The binder covered a surface of the putative oxidoreductase DltE from Bacteroidota in which glycine- and proline-containing loops adjoined helices bearing both charged and nonpolar side chains. The binder was an antibody Fv, with a heavy chain (HC) and a light chain (LC) each numbered sequentially. Structures and the effects of substitutions alike came from computational prediction, not measurement.

Target sequence: MINVTSGLAFVPYTKVPVYSATKAFFHSFTLSLQYLLQSKNIEVIEIIPPALNTDLGGKGLHDAAPPVSDFIQAIFNQLQAGKTELTFSFSEVLVKANPEELKSAFQRLNPS

Starting design: VH: EVQLQESGPSLVKPSQTLSLTCSVTGDSITSGGSSWIRKFPGNKLEYMGYIKSNGGTDYHPSLKSRISITRDTSKNQYYLQLNSVTTEDTATYYCARRQPYYWGQGTSVTVSS VL: DIVLTQSPATLSVTPGDSVSLSCRASQSVDQALHWYQQKSHESPRLLIKMATLLASGIPSRFSGSGSGTDFTLSINSVETEDFGMYFCQQLSTQISTFGGGTKLEIK

Modelled complex:
């Protein structure tokens, strides 16, 4: 089972509060599924893309952003290493963040 | 094989304009971003600016008043123009592309009277 | 500006040693960090992209780790061809910045 969530599960983007909330729900539910289905030999893999779609694709207006091929390479490297929580760039920071670091990430994503 | 080659003067007098050309082969300059990077004496690297695949530009704030990066898609070339140079602009200039995965050989430019 | 601080400035080693080079960012760059090697009279060569991804054609003795502000380039069993300058570059901002470099030299 592969669930695709988002970095927005960890800190909301206030311009899309409902979408951010749905990703938080889905992340929380994925954690429960990983635990509950473990005894049934069902592996649940979570892919956590960066927070915004514009955080990928290094072409056109986003030439400085990493190409989607880098994201794909990172995902496959983590799969080969046996990981079940797969991250890239901003989402890697978020999944490792302590509560104070999450507050800082919220301000960075939602500047005044 | 992607190749980038810088060309232009090796010596420029203070207050003049430095003009460099990057010739690109093996890749289209409209398929990714194109940048200019320079290395000062003492091994300090500076990202000067870039031109996006769509033609939009962005420049280092300290250079914004005197830099221009342009291109000619029919020649698959892009250009650096740096106005009002001083001796502080003495550096090796590199063209570089795609974040940058590809670098030219570099061209040494001395600004001296 | 995001400042990248590389340490040590110089690292003297014997071929066969394993080494780690540090790059620390003044604020989070997520994983938007590249590592380059530059030998005398050569252009920079991309080693590691996006903090952890091995660039095409680079030997597997090179690896990268880190996210946020602290990043490491590791070389497992240094070879004589590995001596030279190593730079990190952040790509989190539209105009990127480079570290000051680490010189890897023979002891």
């Amino acid at each position: 089972m592969i669930n695709v969530t988002s970095g927005l599960a960890f800190v909301p983007y206030t311009k899309v509060p409902v979408y951010s909330a749905t990703k938080a729900f889905f992340h929380s539910f994925t954690l429960s599924l990983q635990y509950l289905l473990q005894s049934k030999n069902i592996e649940v893999i979570e892919i956590i893309p960066p927070a915004l779609n514009t955080d990928l694709g290094g072409k056109g207006l986003h030439d400085a952003a990493p190409p989607v091929s880098d994201f794909i390479q990172a995902i496959f490297n983590q799969l080969q290493a046996g990981k079940t929580e797969l991250t890239f760039s901003f989402s890697e920071v978020l999944v490792k963040a302590n509560p104070e670091e999450l507050k800082s990430a919220f301000q960075r994503l939602n500047p005044s | 094989e992607v190749q980038l080659q810088e060309s232009g003067p090796s010596l420029v007098k203070p207050s003049q304009t430095l003009s460099l050309t990057c010739s690109v082969t093996g890749d289209s300059i409209t398929s990714g971003g194109s940048s200019w990077i320079r290395k000062f004496p003492g091994n300090k690297l500076e990202y000067m600016g870039y031109i996006k695949s769509n033609g939009g530009t962005d420049y280092h704030p300290s250079l914004k008043s005197r830099i221009s990066i342009t291109r000619d898609t029919s020649k698959n070339q892009y250009y650096l123009q740096l106005n009002s140079v001083t001796t502080e602009d003495t550096a090796t200039y590199y063209c570089a592309r795609r974040q940058p995965y590809y670098w030219g050989q570099g061209t040494s430019v001395t600004v001296s009277s | 500006d995001i400042v990248l601080t590389q340490s040590p400035a110089t690292l003297s080693v014997t071929p066969g040693d394993s080494v780690s080079l540090s790059c620390r960012a003044s604020q989070s760059v997520d994983q938007a960090l590249h590592w380059y090697q530059q030998k005398s009279h050569e252009s920079p060569r991309l080693l590691i992209k996006m903090a952890t991804l091995l660039a095409s054609g680079i030997p597997s003795r090179f690896s990268g780790s880190g996210s946020g502000t602290d990043f490491t380039l590791s070389i497992n069993s240094v070879e004589t061809e590995d001596f030279g300058m190593y730079f990190c570059q952040q790509l989190s901002t539209q105009i990127s910045t480079f570290g000051g470099g680490t010189k890897l030299e023979i002891k």

Initially, the HC hydrogen-bonded to target loop residues D63 and A65, while the LC covered target P66, the helix around D70, the stretch from F88 to E92, and R108. Each trial modified the best design so far, called the incumbent.

## Trial 1: LC D30T

LC D30T altered a CDR-L1 aspartate that lay against target S89 and F90 and formed a salt bridge with R108. Predicted binding was greatly reduced, and the starting design was kept. The variant could not be placed reliably on the target. Threonine carries no charge, so loss of the salt bridge was a likely cause.

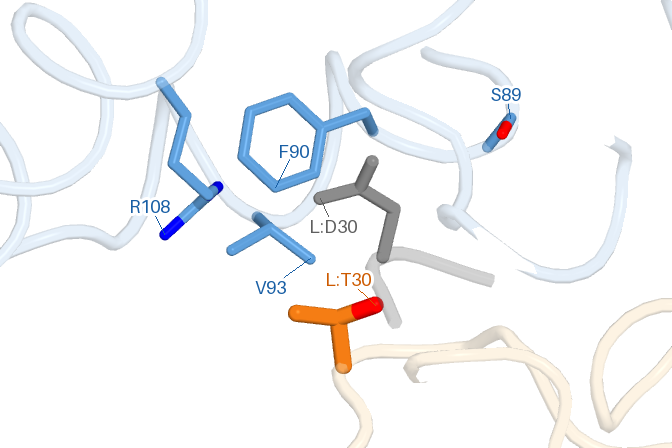
LC D30T is shown with the old side chain in gray, the new one in orange, and target S89, F90, V93 and R108 in blue. Here and below, any dashes link polar atoms that lie close in one sampled model; the text goes by what most predictions agree on, which may be fewer bonds.

## Trial 2: HC S53H

In CDR-H2, HC S53H replaced a serine that hydrogen-bonded to target D63 through both backbone and side chain. The variant scored above the incumbent and took its place. Histidine kept a side-chain hydrogen bond to D63 and also packed against it, while LC L91 gained contact with target L61. The imidazole ring probably helped by offering more contact surface while remaining a polar partner for the carboxylate.

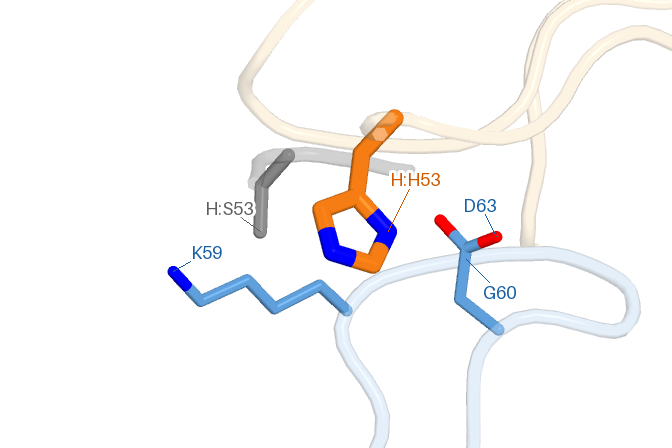
HC S53H is shown with target K59, G60 and D63.

## Trial 3: LC S28W

LC S28W put a large aromatic group in CDR-L1, where serine had only grazed target V93 and R108. The substitution was predicted to diminish binding sharply and was discarded. No dependable model of the complex emerged. The indole may have been a poor fit for this edge of the interface, close to LC D30.

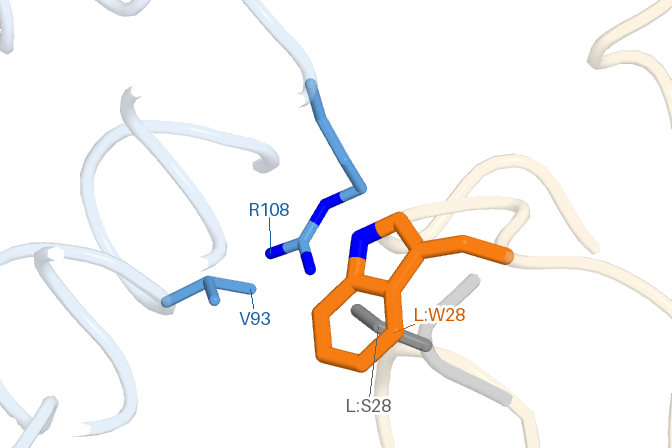
LC S28W is shown with target V93 and R108.

## Trial 4: LC S28P

LC S28P exchanged the same serine, with its marginal contacts to target V93 and R108, for proline. This design scored below the incumbent. Proline just brushed R108, and two hydrogen bonds disappeared: from the HC G33 backbone to target D63, and from the LC Q94 backbone to target H62. Proline restricts the backbone and lacks a hydroxyl, either of which might have altered how the Fv sat.

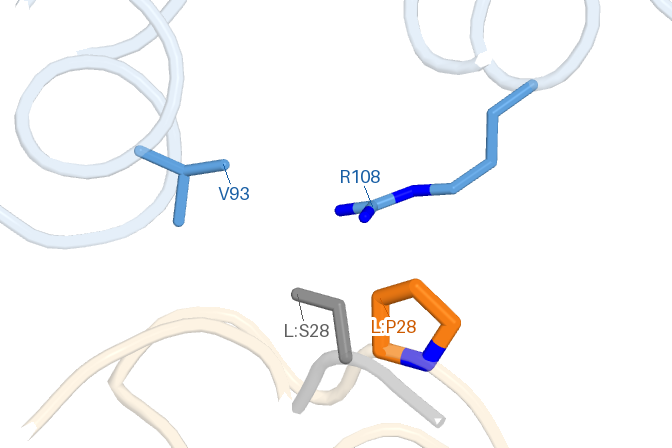
LC S28P appears beside target V93 and R108.

## Trial 5: LC S28L

With LC S28L, an aliphatic side chain replaced the serine at the fringe of target V93 and R108. Predicted binding was reduced, so serine stayed. Leucine made the same faint contacts. Elsewhere, the HC H53 backbone gained a hydrogen bond to target D63, and HC Q99 met target A64. However, LC D30 lost its packing with target S89, LC M50 its packing with target D70, and LC L54 its hydrogen bond to target Q73. Together, the three replacements suggested that a small polar residue suited LC position 28, although its direct contacts did not explain why.

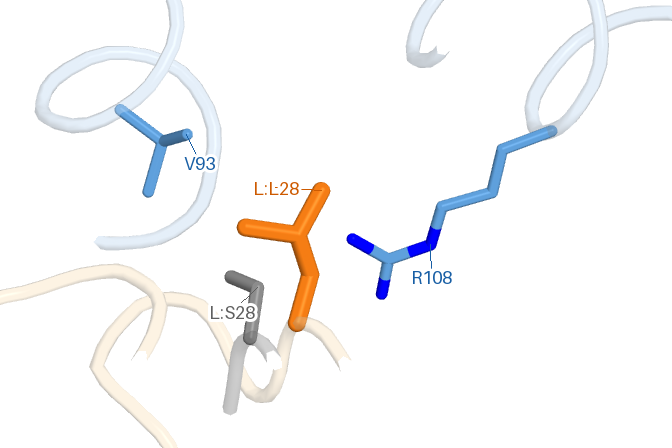
LC S28L is drawn with target V93 and R108.

## Trial 6: LC Q31N and LC Q94S

LC Q31N shortened a CDR-L1 glutamine that hydrogen-bonded to the backbone of target S89 and rested against S89 and E92. It was paired with LC Q94S in CDR-L3, at a residue whose backbone hydrogen-bonded to target H62. The pair scored far below the incumbent and yielded no trustworthy binding geometry. This trial alone could not separate the two effects.

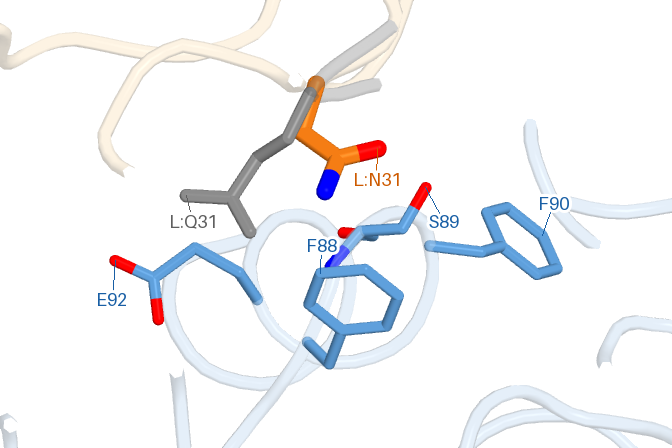
LC Q31N, overlaid on the incumbent's pose, is shown with target F88, S89, F90 and E92.

## Trial 7: LC Q31A

LC Q31A trimmed to a methyl group the glutamine that reached the target S89 backbone and lay along S89 and E92. Predicted binding was strongly reduced, and glutamine was retained. The variant's position on the target was uncertain. Alanine has neither the amide for that hydrogen bond nor the length for that packing, which plausibly accounted for the loss.

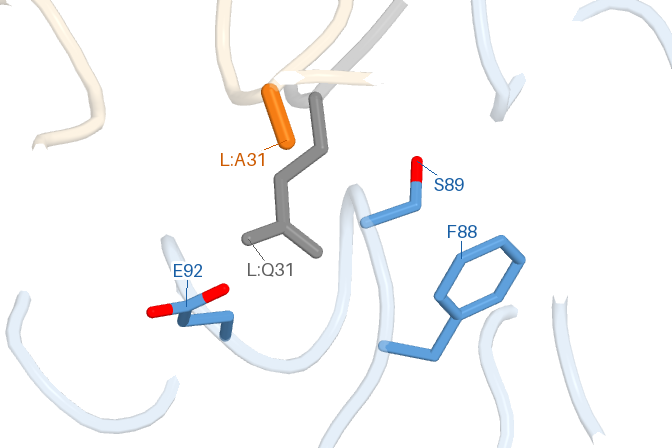
LC Q31A is shown with target F88, S89 and E92.

## Trial 8: LC Q31N

LC Q31N was made alone, preserving the amide of the glutamine that contacted target S89 and E92 but removing one methylene. It was predicted to diminish binding severely, and the complex could not be modelled with confidence. This substitution was therefore sufficient for a loss like that in trial 6. An amide apparently served here only with the reach of glutamine.

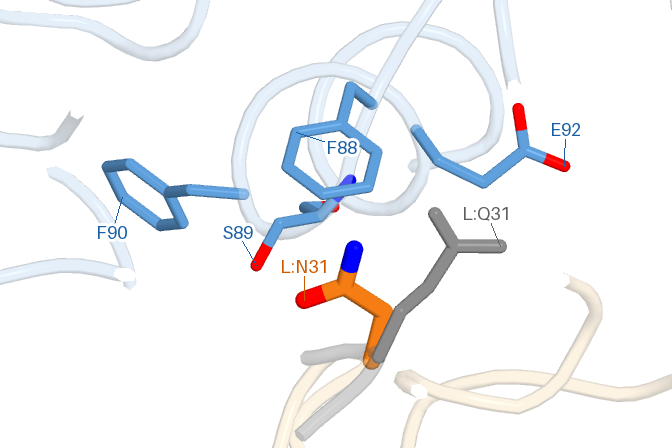
LC Q31N is superimposed on the incumbent's pose beside target F88, S89, F90 and E92.

## Trial 9: LC L54Y

LC L54Y changed a CDR-L2 leucine whose backbone hydrogen-bonded to target Q73. The variant scored below the incumbent and was dropped. Tyrosine made only glancing contact with Q73, and HC G33 and HC H53 both lost interactions with target D63. Although the original bond needed no particular side chain, the larger ring may have shifted the loop, and the Fv with it.

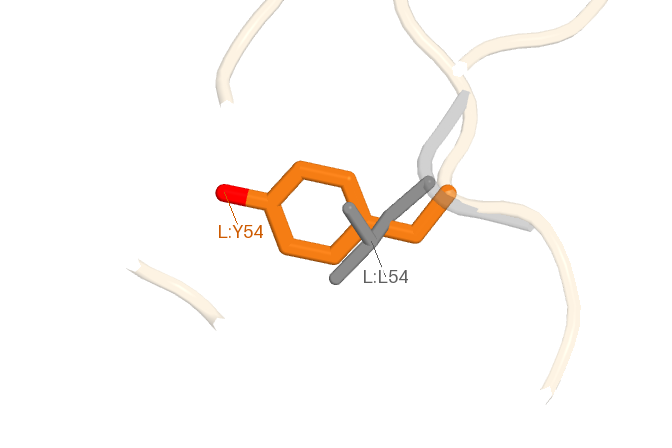
LC L54Y is shown with no target residue near enough to be drawn.

## Trial 10: HC R98M and LC M50Y

HC R98M removed a CDR-H3 charge that lightly touched target K59 and L61, while LC M50Y replaced a CDR-L2 methionine nestled against target P66, D70 and F88. Predicted binding was greatly reduced, and neither substitution was kept. No reliable arrangement of the complex was obtained. A rigid ring may have fitted poorly where flexible methionine had lain, but loss of the arginine could also have been responsible.

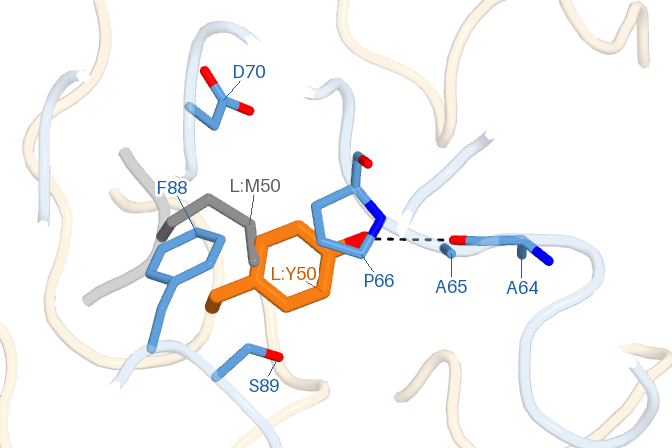
LC M50Y is shown among target A64, A65, P66, D70, F88 and S89.

## Trial 11: HC Y50V and HC Q99W

HC Y50V removed a CDR-H2 ring that leaned on target H62, and HC Q99W enlarged a CDR-H3 glutamine that by then only skimmed target G60, L61, P67 and D70. Together they were predicted to boost binding, and both joined HC S53H in the incumbent.

Valine made no consistent target contact, whereas tryptophan hydrogen-bonded to the backbone of target D63 and lay across A65, P66 and P67. HC D27 gained a salt bridge with target K59, and HC S31 packed against K59 and formed a backbone-to-backbone hydrogen bond with target G60. In exchange, the hydrogen bonds from HC G33 to target D63 and from LC Q94 to target H62 were lost, as was the packing of LC L91 against target L61. Aromatic rings pair well with prolines, making the indole a plausible contributor, but the smaller valine might also have let the target loop settle differently. Neither substitution was tested alone.

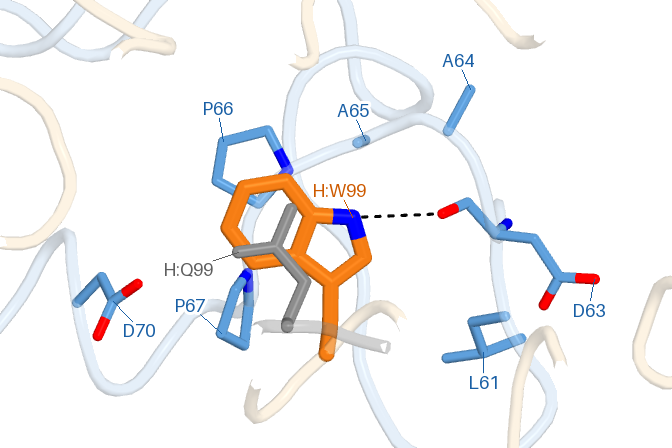
HC Q99W is shown with target L61, D63, A64, A65, P66, P67 and D70.

## Trial 12: HC G32E and LC D30Y

HC G32E added an acidic side chain at a CDR-H1 glycine in slight contact with target D63. Alongside it, LC D30Y replaced the aspartate that met target S89 and F90 and paired with R108. The design scored far below the incumbent. Glutamate found no stable partner, and tyrosine packed against target S89, F90 and V93 without the salt bridge. HC D27 and HC S31 also lost their interactions with the target K59–G60 segment. The missing ion pair, repulsion between the glutamate and target D63, or both could have contributed.

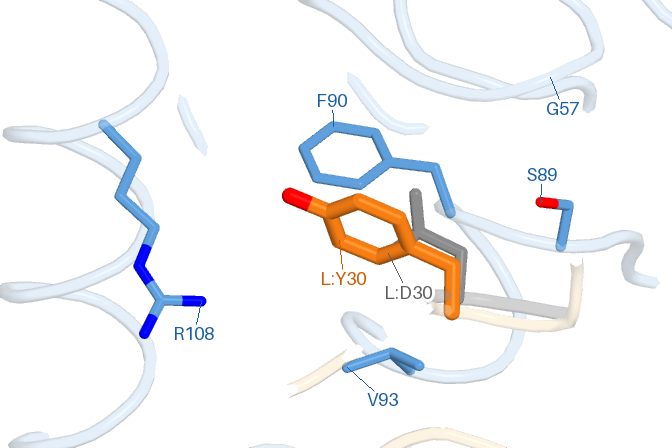
LC D30Y is shown with target G57, S89, F90, V93 and R108.

## Trial 13: LC L53Y

LC L53Y substituted a CDR-L2 leucine seated against D70, Q73 and A74 on a target helix. Predicted binding was sharply reduced, leaving the incumbent in place. The variant had no well-defined placement. The helix face may have required the size and shape of leucine, which a long, flat phenol could not reproduce.

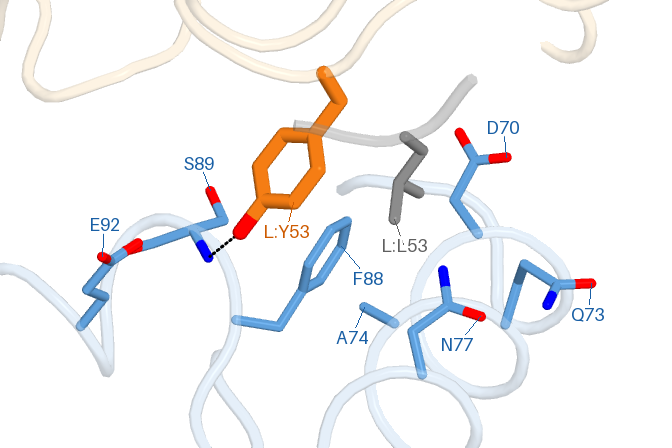
LC L53Y appears with target D70, Q73, A74, N77, F88, S89 and E92.

## Trial 14: LC D30Y

LC D30Y was made by itself, again at the aspartate that touched target S89 and F90 and bridged to R108. It was predicted to diminish binding greatly and was rejected. Tyrosine lay against target F90 and V93 and hydrogen-bonded to R108. HC G33 regained its backbone bond to target D63, but HC S31 lost its packing with target K59, and LC K49 its hydrogen bond to target Q73. Taken with LC D30T, this suggested that the negative charge mattered and that a neutral hydrogen bond could not replace it.

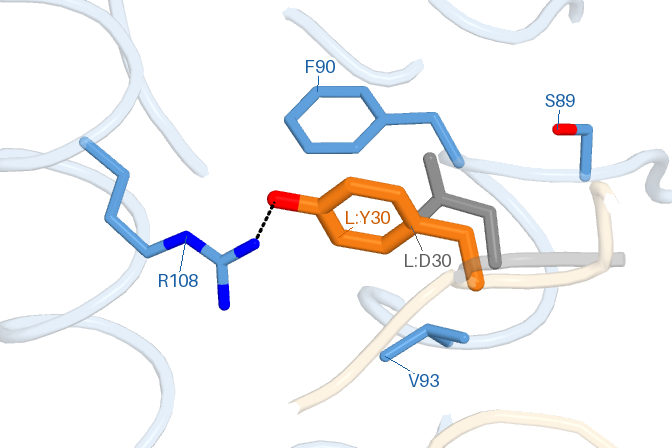
LC D30Y is drawn beside target S89, F90, V93 and R108.

## Trial 15: LC L53S

LC L53S placed a small polar residue where leucine had covered target D70, Q73 and A74. The variant scored far below the incumbent, and its binding mode was unresolved. Serine probably supplied too little nonpolar surface. With both larger and smaller replacements disfavored, a close fit of leucine to the helix was the simplest reading.

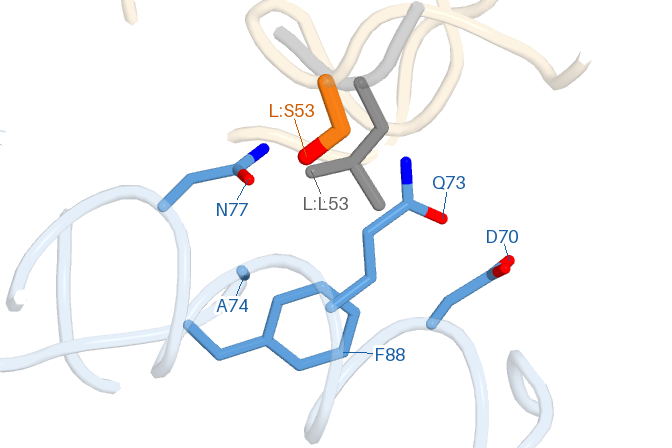
LC L53S, overlaid on the incumbent's pose, is shown with target D70, Q73, A74, N77 and F88.

## Final design

The best design came from trial 11 and carried HC Y50V, HC S53H and HC Q99W. It scored far above the starting design, and its interface was predicted with confidence.

Final sequence: VH: EVQLQESGPSLVKPSQTLSLTCSVTGDSITSGGSSWIRKFPGNKLEYMGVIKHNGGTDYHPSLKSRISITRDTSKNQYYLQLNSVTTEDTATYYCARRWPYYWGQGTSVTVSS VL: DIVLTQSPATLSVTPGDSVSLSCRASQSVDQALHWYQQKSHESPRLLIKMATLLASGIPSRFSGSGSGTDFTLSINSVETEDFGMYFCQQLSTQISTFGGGTKLEIK

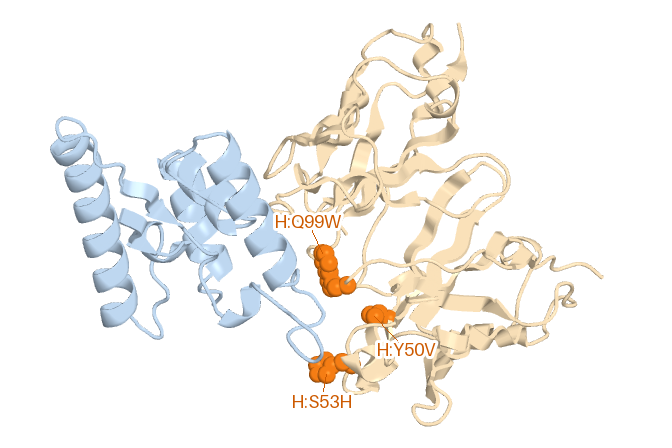
The whole final complex is shown with the target in pale blue, the binder in pale orange, and the side chains of HC V50, H53 and W99 as orange spheres.

## What the predictions favored

On the LC, the predictions favored an acidic D30 opposite target R108, a full-length Q31 amide reaching the target S89 backbone, and a medium-sized aliphatic L53 against the target helix. LC K49 supplied a salt bridge to target D70 but was never varied, and the flexible LC M50, lying against target P66 and F88, was changed only in a pair.

On the HC, they favored rings able both to pack and to hydrogen-bond along the target loop from K59 to P67: H53 at target D63, and W99, in combination with V50, over target A65, P66 and P67.

The changes to avoid were removing the charge of LC D30, shortening LC Q31, making LC L53 aromatic or small and polar, placing tyrosine at LC L54, and replacing LC S28 with proline or a bulky nonpolar residue.